# A helical minibinder against a dTTP/UTP pyrophosphatase

The starting design is a 63-residue helical minibinder that rests its second and third helices against a dTTP/UTP pyrophosphatase from Candidatus Cloacimonadota. All the structures and binding effects described here come from computation, and none has been measured at the bench.

Target sequence: MIHRFLENTKVVLASGSDRRRFLLQMMGVKPLVLPSSYAETPNGLPPAEQVIAHASAKARTVQQDLDPDCLVIGADTIVVIDKMILGKPRNAAEAREYLRLLSGRSHWVYTGICLLYKDHVSTGYRRTKVTFDSLTESDIEEYVATEEPMDKAGAYGIQGFGAQFITEIEGCYFNVMGFPLNLFYQLCREVMA

Starting binder sequence: SFEELVDKIREAIKENDLARGIELMFILADEYPDNQNTPEYEEVMEELEELYARLQKRKKKNQ

From helix 2, the binder's Ile22 lies against the target's Leu32 and Leu66, while Phe26 sits among the target's Lys10, Val11, Val12, Leu32 and Cys70. In the loop that follows, the binder's Gln36 leans on the target's Lys30.

Along helix 3, the binder's Glu42 pairs with the target's Arg21, Met45 meets the target's Leu32, and Glu49 meets its Pro35. The binder's Tyr52 covers the target's Leu34 and Val62, and Gln56 lies against its Ser37. Tyr52 and Gln56 both hydrogen-bond to the target's Asp65, which also forms a salt bridge with the binder's Lys59.

Each step mutates the best design so far, called the parent, and is judged against it.

## The two helical faces

The first step is F26N, on helix 2, and predicted affinity falls far below the parent's. The phenyl ring was lying among the target's Val11, Val12, Leu32, Cys70 and Lys10, and without it the binder has no dependable placement. Asparagine is small and polar, so it probably fails to cover this largely nonpolar patch.

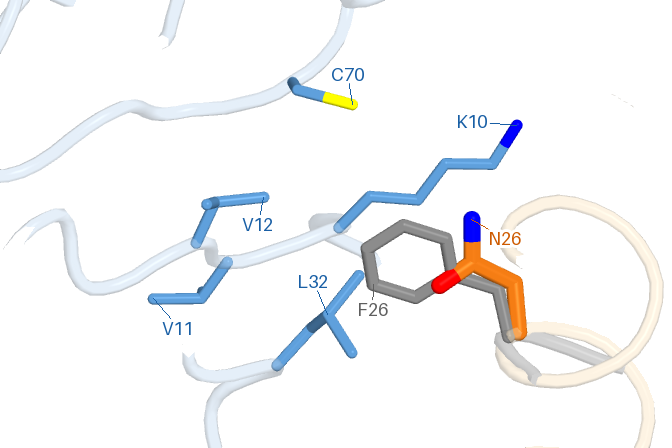
F26N, overlaid on the parent's pose, by the target's Lys10, Val11, Val12, Leu32 and Cys70, with the old side chain gray, the new one orange and target residues blue. Each close-up shows one of several predicted models, with close polar atoms joined by dashes; some don't hold up in repeat predictions, and the text doesn't count them.

The next mutant combines I22A on helix 2 with E42D, L48R and Q56M on helix 3, and its modelled binding is greatly diminished. No reliable complex emerges, so we can only reason from the old contacts. Alanine removes most of the side chain that met the target's Leu32 and Leu66, and aspartate shortens the reach to its Arg21. Arginine puts a charge where the binder's Leu48 grazed the target's Leu32, and methionine gives up the hydrogen bond to its Asp65. Any of these could hurt, and we cannot divide the blame.

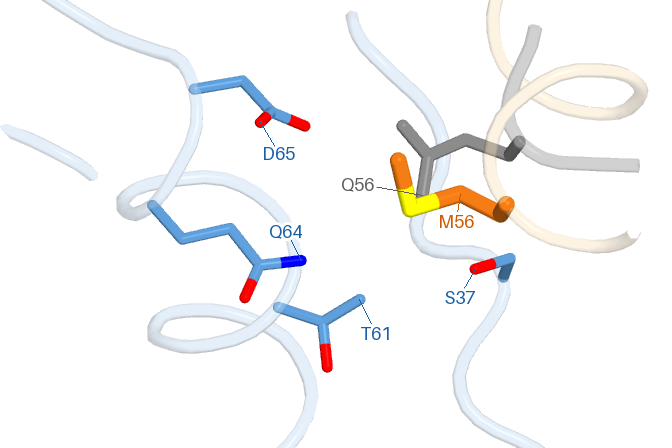
Q56M beside the target's Ser37, Thr61, Gln64 and Asp65.

## Around the target's Lys30

The model says Y41D, on helix 3, leaves the interface about as strong as before. The tyrosine had no consistent partner, whereas the aspartate forms a salt bridge with the target's Lys30, and the binder's Leu48 settles against the target's Leu32. These additions bring no clear gain, perhaps because an exposed ion pair barely repays the cost of shedding water. The parent keeps Tyr41.

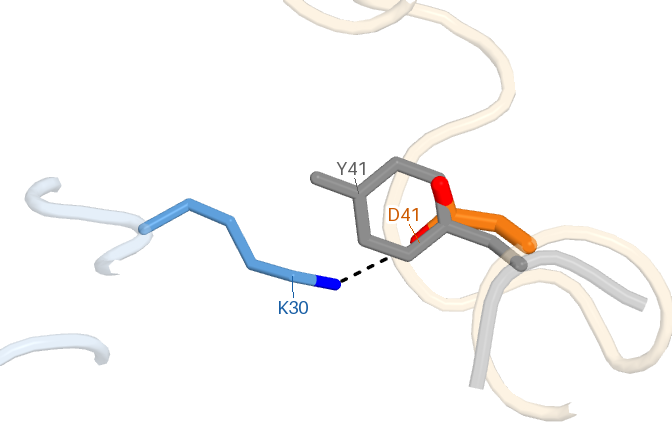
Y41D and the target's Lys30.

With N37Y, in the binder's loop, predicted affinity improves over the parent. The asparagine only brushed the target's Lys30, and the tyrosine brushes both Lys30 and Gln25. A broad ring might shelter the aliphatic part of the lysine or steady the loop, but such light contacts do not really explain the gain. Tyr37 is carried forward.

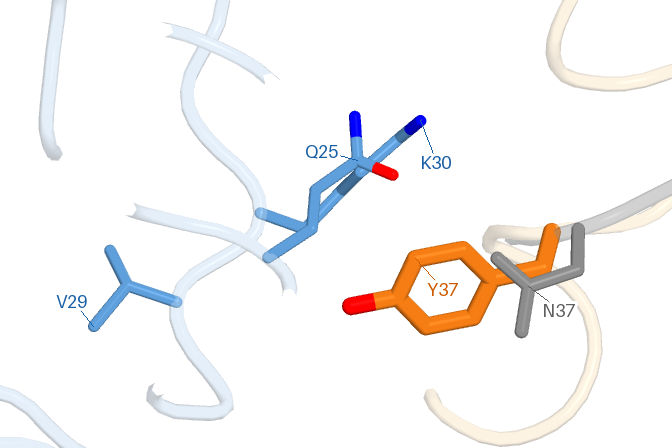
N37Y near the target's Gln25, Val29 and Lys30.

## Helix 2 and the connecting loop

Mutant I22D shows sharply reduced binding in the prediction. The isoleucine lay against the target's Leu32 and Leu66, and with aspartate there the binder's position becomes uncertain. The likely problem is a carboxylate pressed against leucines, where it would lose water and find no compensating partner.

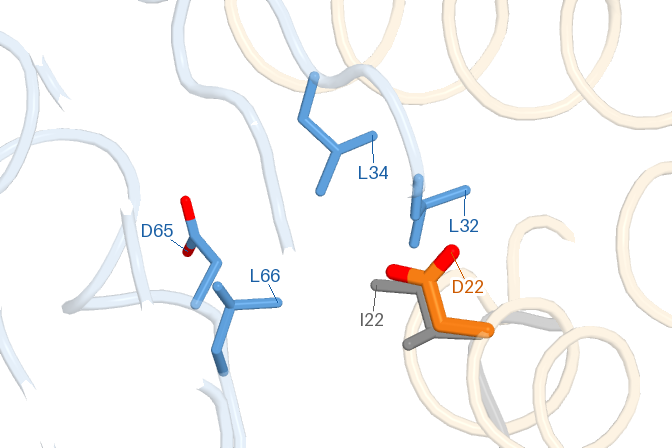
I22D, overlaid on the parent's pose, with the target's Leu32, Leu34, Asp65 and Leu66.

According to the model, F26L severely weakens the interface. The ring's contacts with the target's Lys10, Val12, Leu32 and Cys70 give way to a complex that cannot be placed with any certainty. Since leucine is nonpolar too, hydrophobicity alone seems insufficient, and the site probably wants the breadth and flatness of the ring.

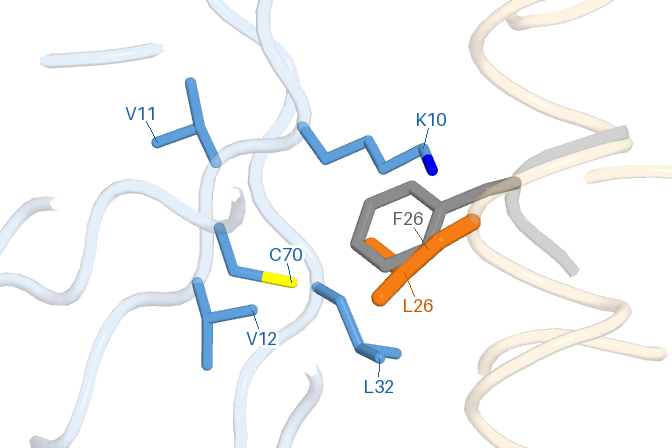
F26L among the target's Lys10, Val11, Val12, Leu32 and Cys70.

For Q36I, in the loop, computed affinity stays near the parent's. Isoleucine rests on the target's Lys30 just as glutamine did, and the binder's Phe26 picks up contact with the target's Val11. The loop contact appears to need only some side-chain surface, with the amide contributing little. Gln36 stays.

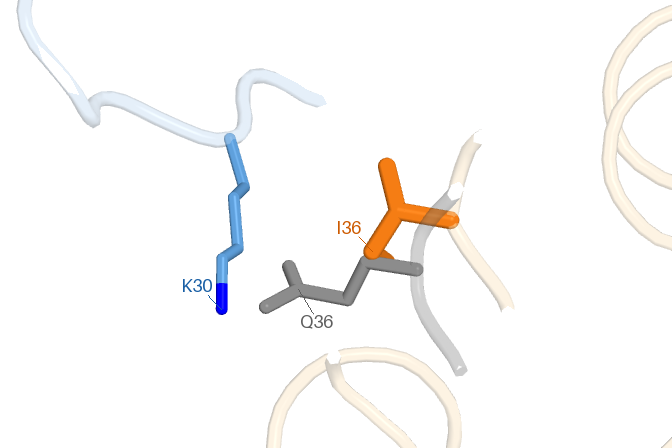
Q36I against the target's Lys30.

Mutant I22L is predicted to bind less well than the parent. Where isoleucine touched the target's Leu32 and Leu66, leucine touches Leu34 instead. The two side chains are isomers, but isoleucine branches at the beta carbon and leucine one carbon further out. That difference plausibly moves the bulk away from the spot that needs filling, and the parent retains Ile22.

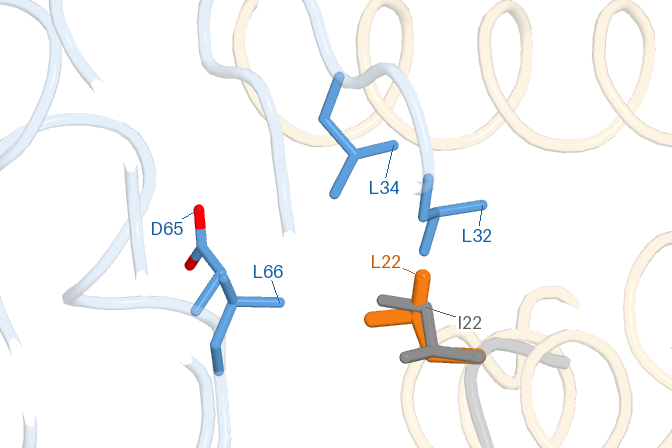
I22L with the target's Leu32, Leu34, Asp65 and Leu66.

## The surfaces on either side of the target's Leu32

The model has M45E, on helix 3, strengthening the interface. Methionine lay against the target's Leu32, while glutamate forms a salt bridge with its Lys30. The binder's Glu42, which in this parent had been pairing with that lysine, lets go of it. One salt bridge thus replaces another, and position 45 may simply offer the better geometry. Set beside Y41D, this suggests that the placement of an acid matters more than its mere presence. Glu45 joins the parent.

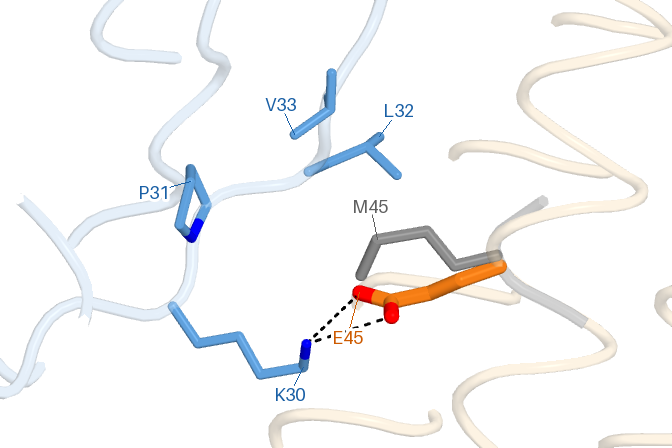
M45E alongside the target's Lys30, Pro31, Leu32 and Val33.

With F26D, predicted affinity drops steeply. The ring that covered the target's Val12, Leu32 and Cys70 is gone, and no trustworthy arrangement takes its place. One might expect the target's neighboring Lys10 to welcome an acid, but any such attraction seems too small to offset losing the ring and bringing a charge onto nonpolar surface.

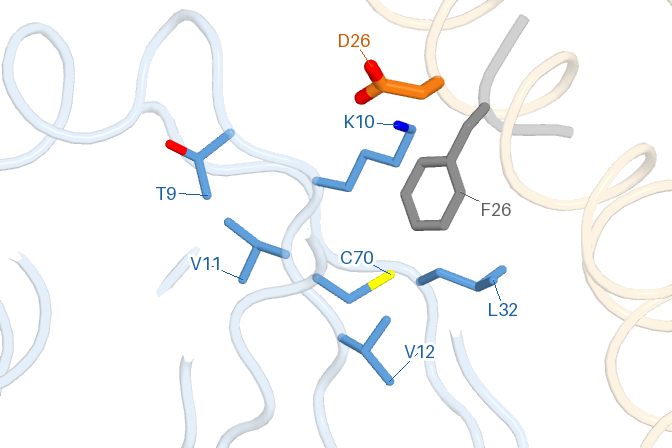
F26D with the target's Thr9, Lys10, Val11, Val12, Leu32 and Cys70.

Mutant F26I also has far poorer modelled binding. The binder again lacks a well-defined position, where phenylalanine had spanned the target's Lys10, Val12, Leu32 and Cys70. Isoleucine branches differently from leucine yet fares similarly, which supports the idea that a compact aliphatic side chain cannot fill this site.

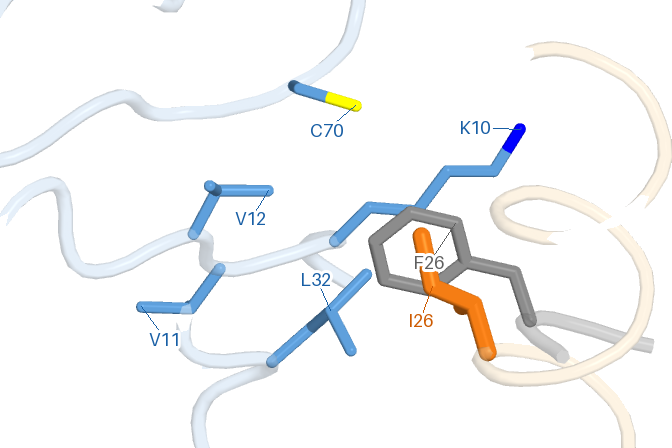
F26I among the target's Lys10, Val11, Val12, Leu32 and Cys70.

The model says F26Y weakens the interface greatly, though here there is a complex to inspect. Tyrosine keeps contact with the target's Lys10 and hydrogen-bonds to the backbone of Val11, but gives up Val12, Leu32 and Cys70. The binder's Ile22 also loses the target's Leu66, while Leu48 gains its Leu32. Accommodating the hydroxyl seems to pull the ring off its nonpolar seat, at a cost the new hydrogen bond does not cover. Phe26 remains.

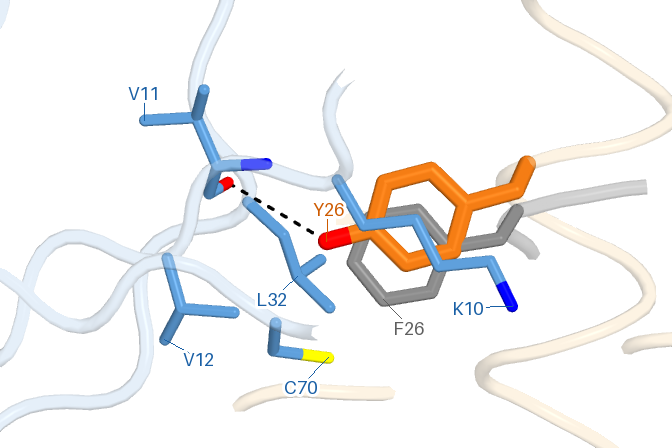
F26Y with the target's Lys10, Val11, Val12, Leu32 and Cys70.

For M25Y, next door on helix 2, predicted affinity rises above the parent's. Methionine hardly reached the target's Leu32, whereas tyrosine lies firmly against it, and the binder's Leu48 closes in on the same residue. The Leu48 contact has appeared before without a net benefit, so the ring is the likelier source of the gain, presumably by covering more of the leucine. Tyr25 is carried forward.

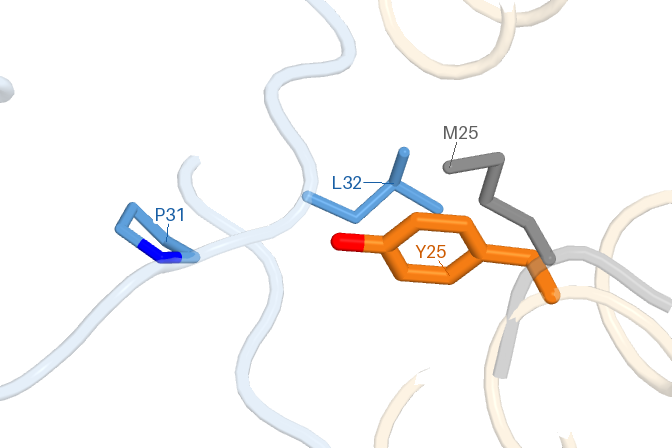
M25Y beside the target's Pro31 and Leu32.

## Helix 2 and the target's stretch from Gln64 to Asp67

The next mutant carries A19R, I22V and E23R on helix 2 and K61R on helix 3, and its computed binding is enhanced. The binder's Ala19 and Glu23 had no lasting contacts, but both arginines form salt bridges with the target's Asp67. Arg19 also lies along the target's Leu66 and Asp67 and hydrogen-bonds to the backbone of Gln64 and Leu66. Val22, beta-branched like isoleucine, keeps the target's Leu32 and Leu66, while position 61 stays clear of the target.

Elsewhere, the binder's Phe26 gains contact with the target's Cys70, and Glu45 with its Leu32. The binder's Glu49 loses a salt bridge to the target's Arg21, and Tyr52 loses its hydrogen bond to the target's Asp65. The arginines around Asp67 are a tempting explanation, but no mutation is isolated here. All four pass into the parent.

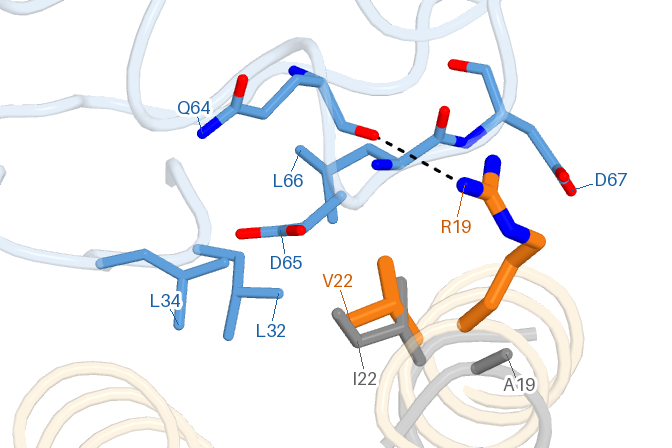
I22V and A19R with the target's Leu32, Leu34, Gln64, Asp65, Leu66 and Asp67.

In the model, D30Q, further along helix 2, leaves the interface essentially intact. Neither aspartate nor glutamine engages the target consistently, so removing the charge has little to act on. The binder keeps Asp30.

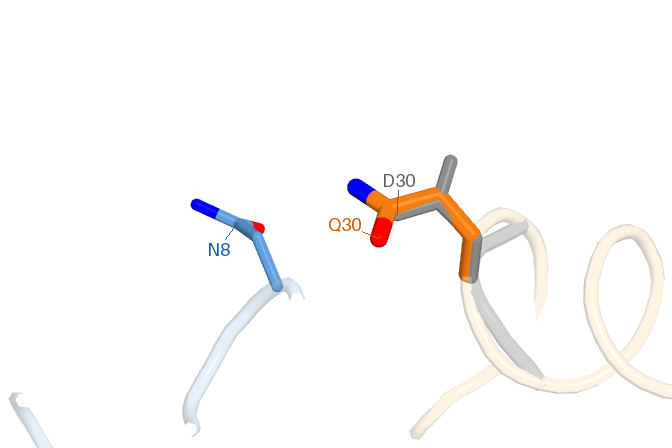
D30Q and the target's Asn8.

With L18E, R19E and Y25W on helix 2 and Q56N on helix 3, predicted affinity falls a long way, and the binding mode becomes unreliable. The binder's Leu18 had skimmed the target's Asp65 and Leu66, and Arg19 had held its Asp67 and nearby backbone, so the glutamates would bring negative charge toward an acidic stretch. Tryptophan may be too bulky where tyrosine met the target's Leu32, and asparagine may be too short for glutamine's hydrogen bonds to its Ser37 and Asp65. Repulsion is plausible, but the causes cannot be separated, and none of these mutations is kept.

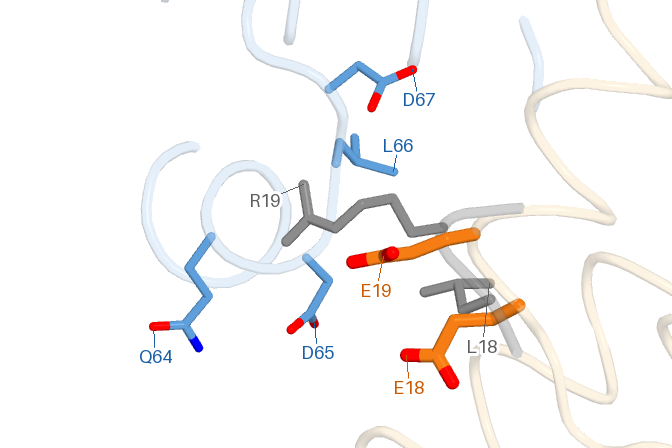
R19E and L18E facing the target's Gln64, Asp65, Leu66 and Asp67.

## What this target wants

The best design overall carries A19R, I22V, E23R, M25Y, N37Y, M45E and K61R. It is predicted to bind far better than the starting design, and its modelled interface is well defined.

Final binder sequence: SFEELVDKIREAIKENDLRRGVRLYFILADEYPDNQYTPEYEEVEEELEELYARLQKRKKRNQ

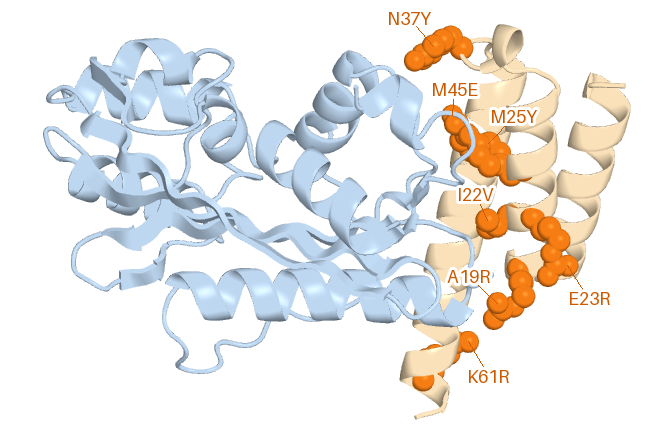
The whole final complex, with the target pale blue, the binder pale orange and the side chains that differ from the start shown as orange spheres.

The predictions favor a nonpolar center built around the target's Leu32. The binder's position 26 wants phenylalanine, since smaller, polar and charged replacements all fare much worse, as does tyrosine. Position 22 suits a beta-branched hydrophobe, isoleucine or valine, reaching the target's Leu32 and Leu66. Tyr25 and Leu48 complete the cover over the target's Leu32.

Around that center, the predictions favor complementary charge. The binder's Glu45 pairs with the target's Lys30, which in the final model is also flanked by the binder's Gln36 and Tyr37. Arginines at binder positions 19 and 23 meet the target's Asp67, though their support comes only from a combined step. On helix 3, Tyr52, Gln56 and Lys59 gather around the target's Asp65, Glu49 rests on its Pro35, and Lys60 hydrogen-bonds to the backbone of its Ser37. The individual worth of these last contacts is untested.

The predictions argue against replacing the binder's Phe26, putting aspartate or leucine at position 22, and, more tentatively, facing the target's Asp65 and Asp67 with acids. They also caution against valuing a new salt bridge or hydrogen bond for its own sake, particularly when it comes at the expense of the nonpolar fit.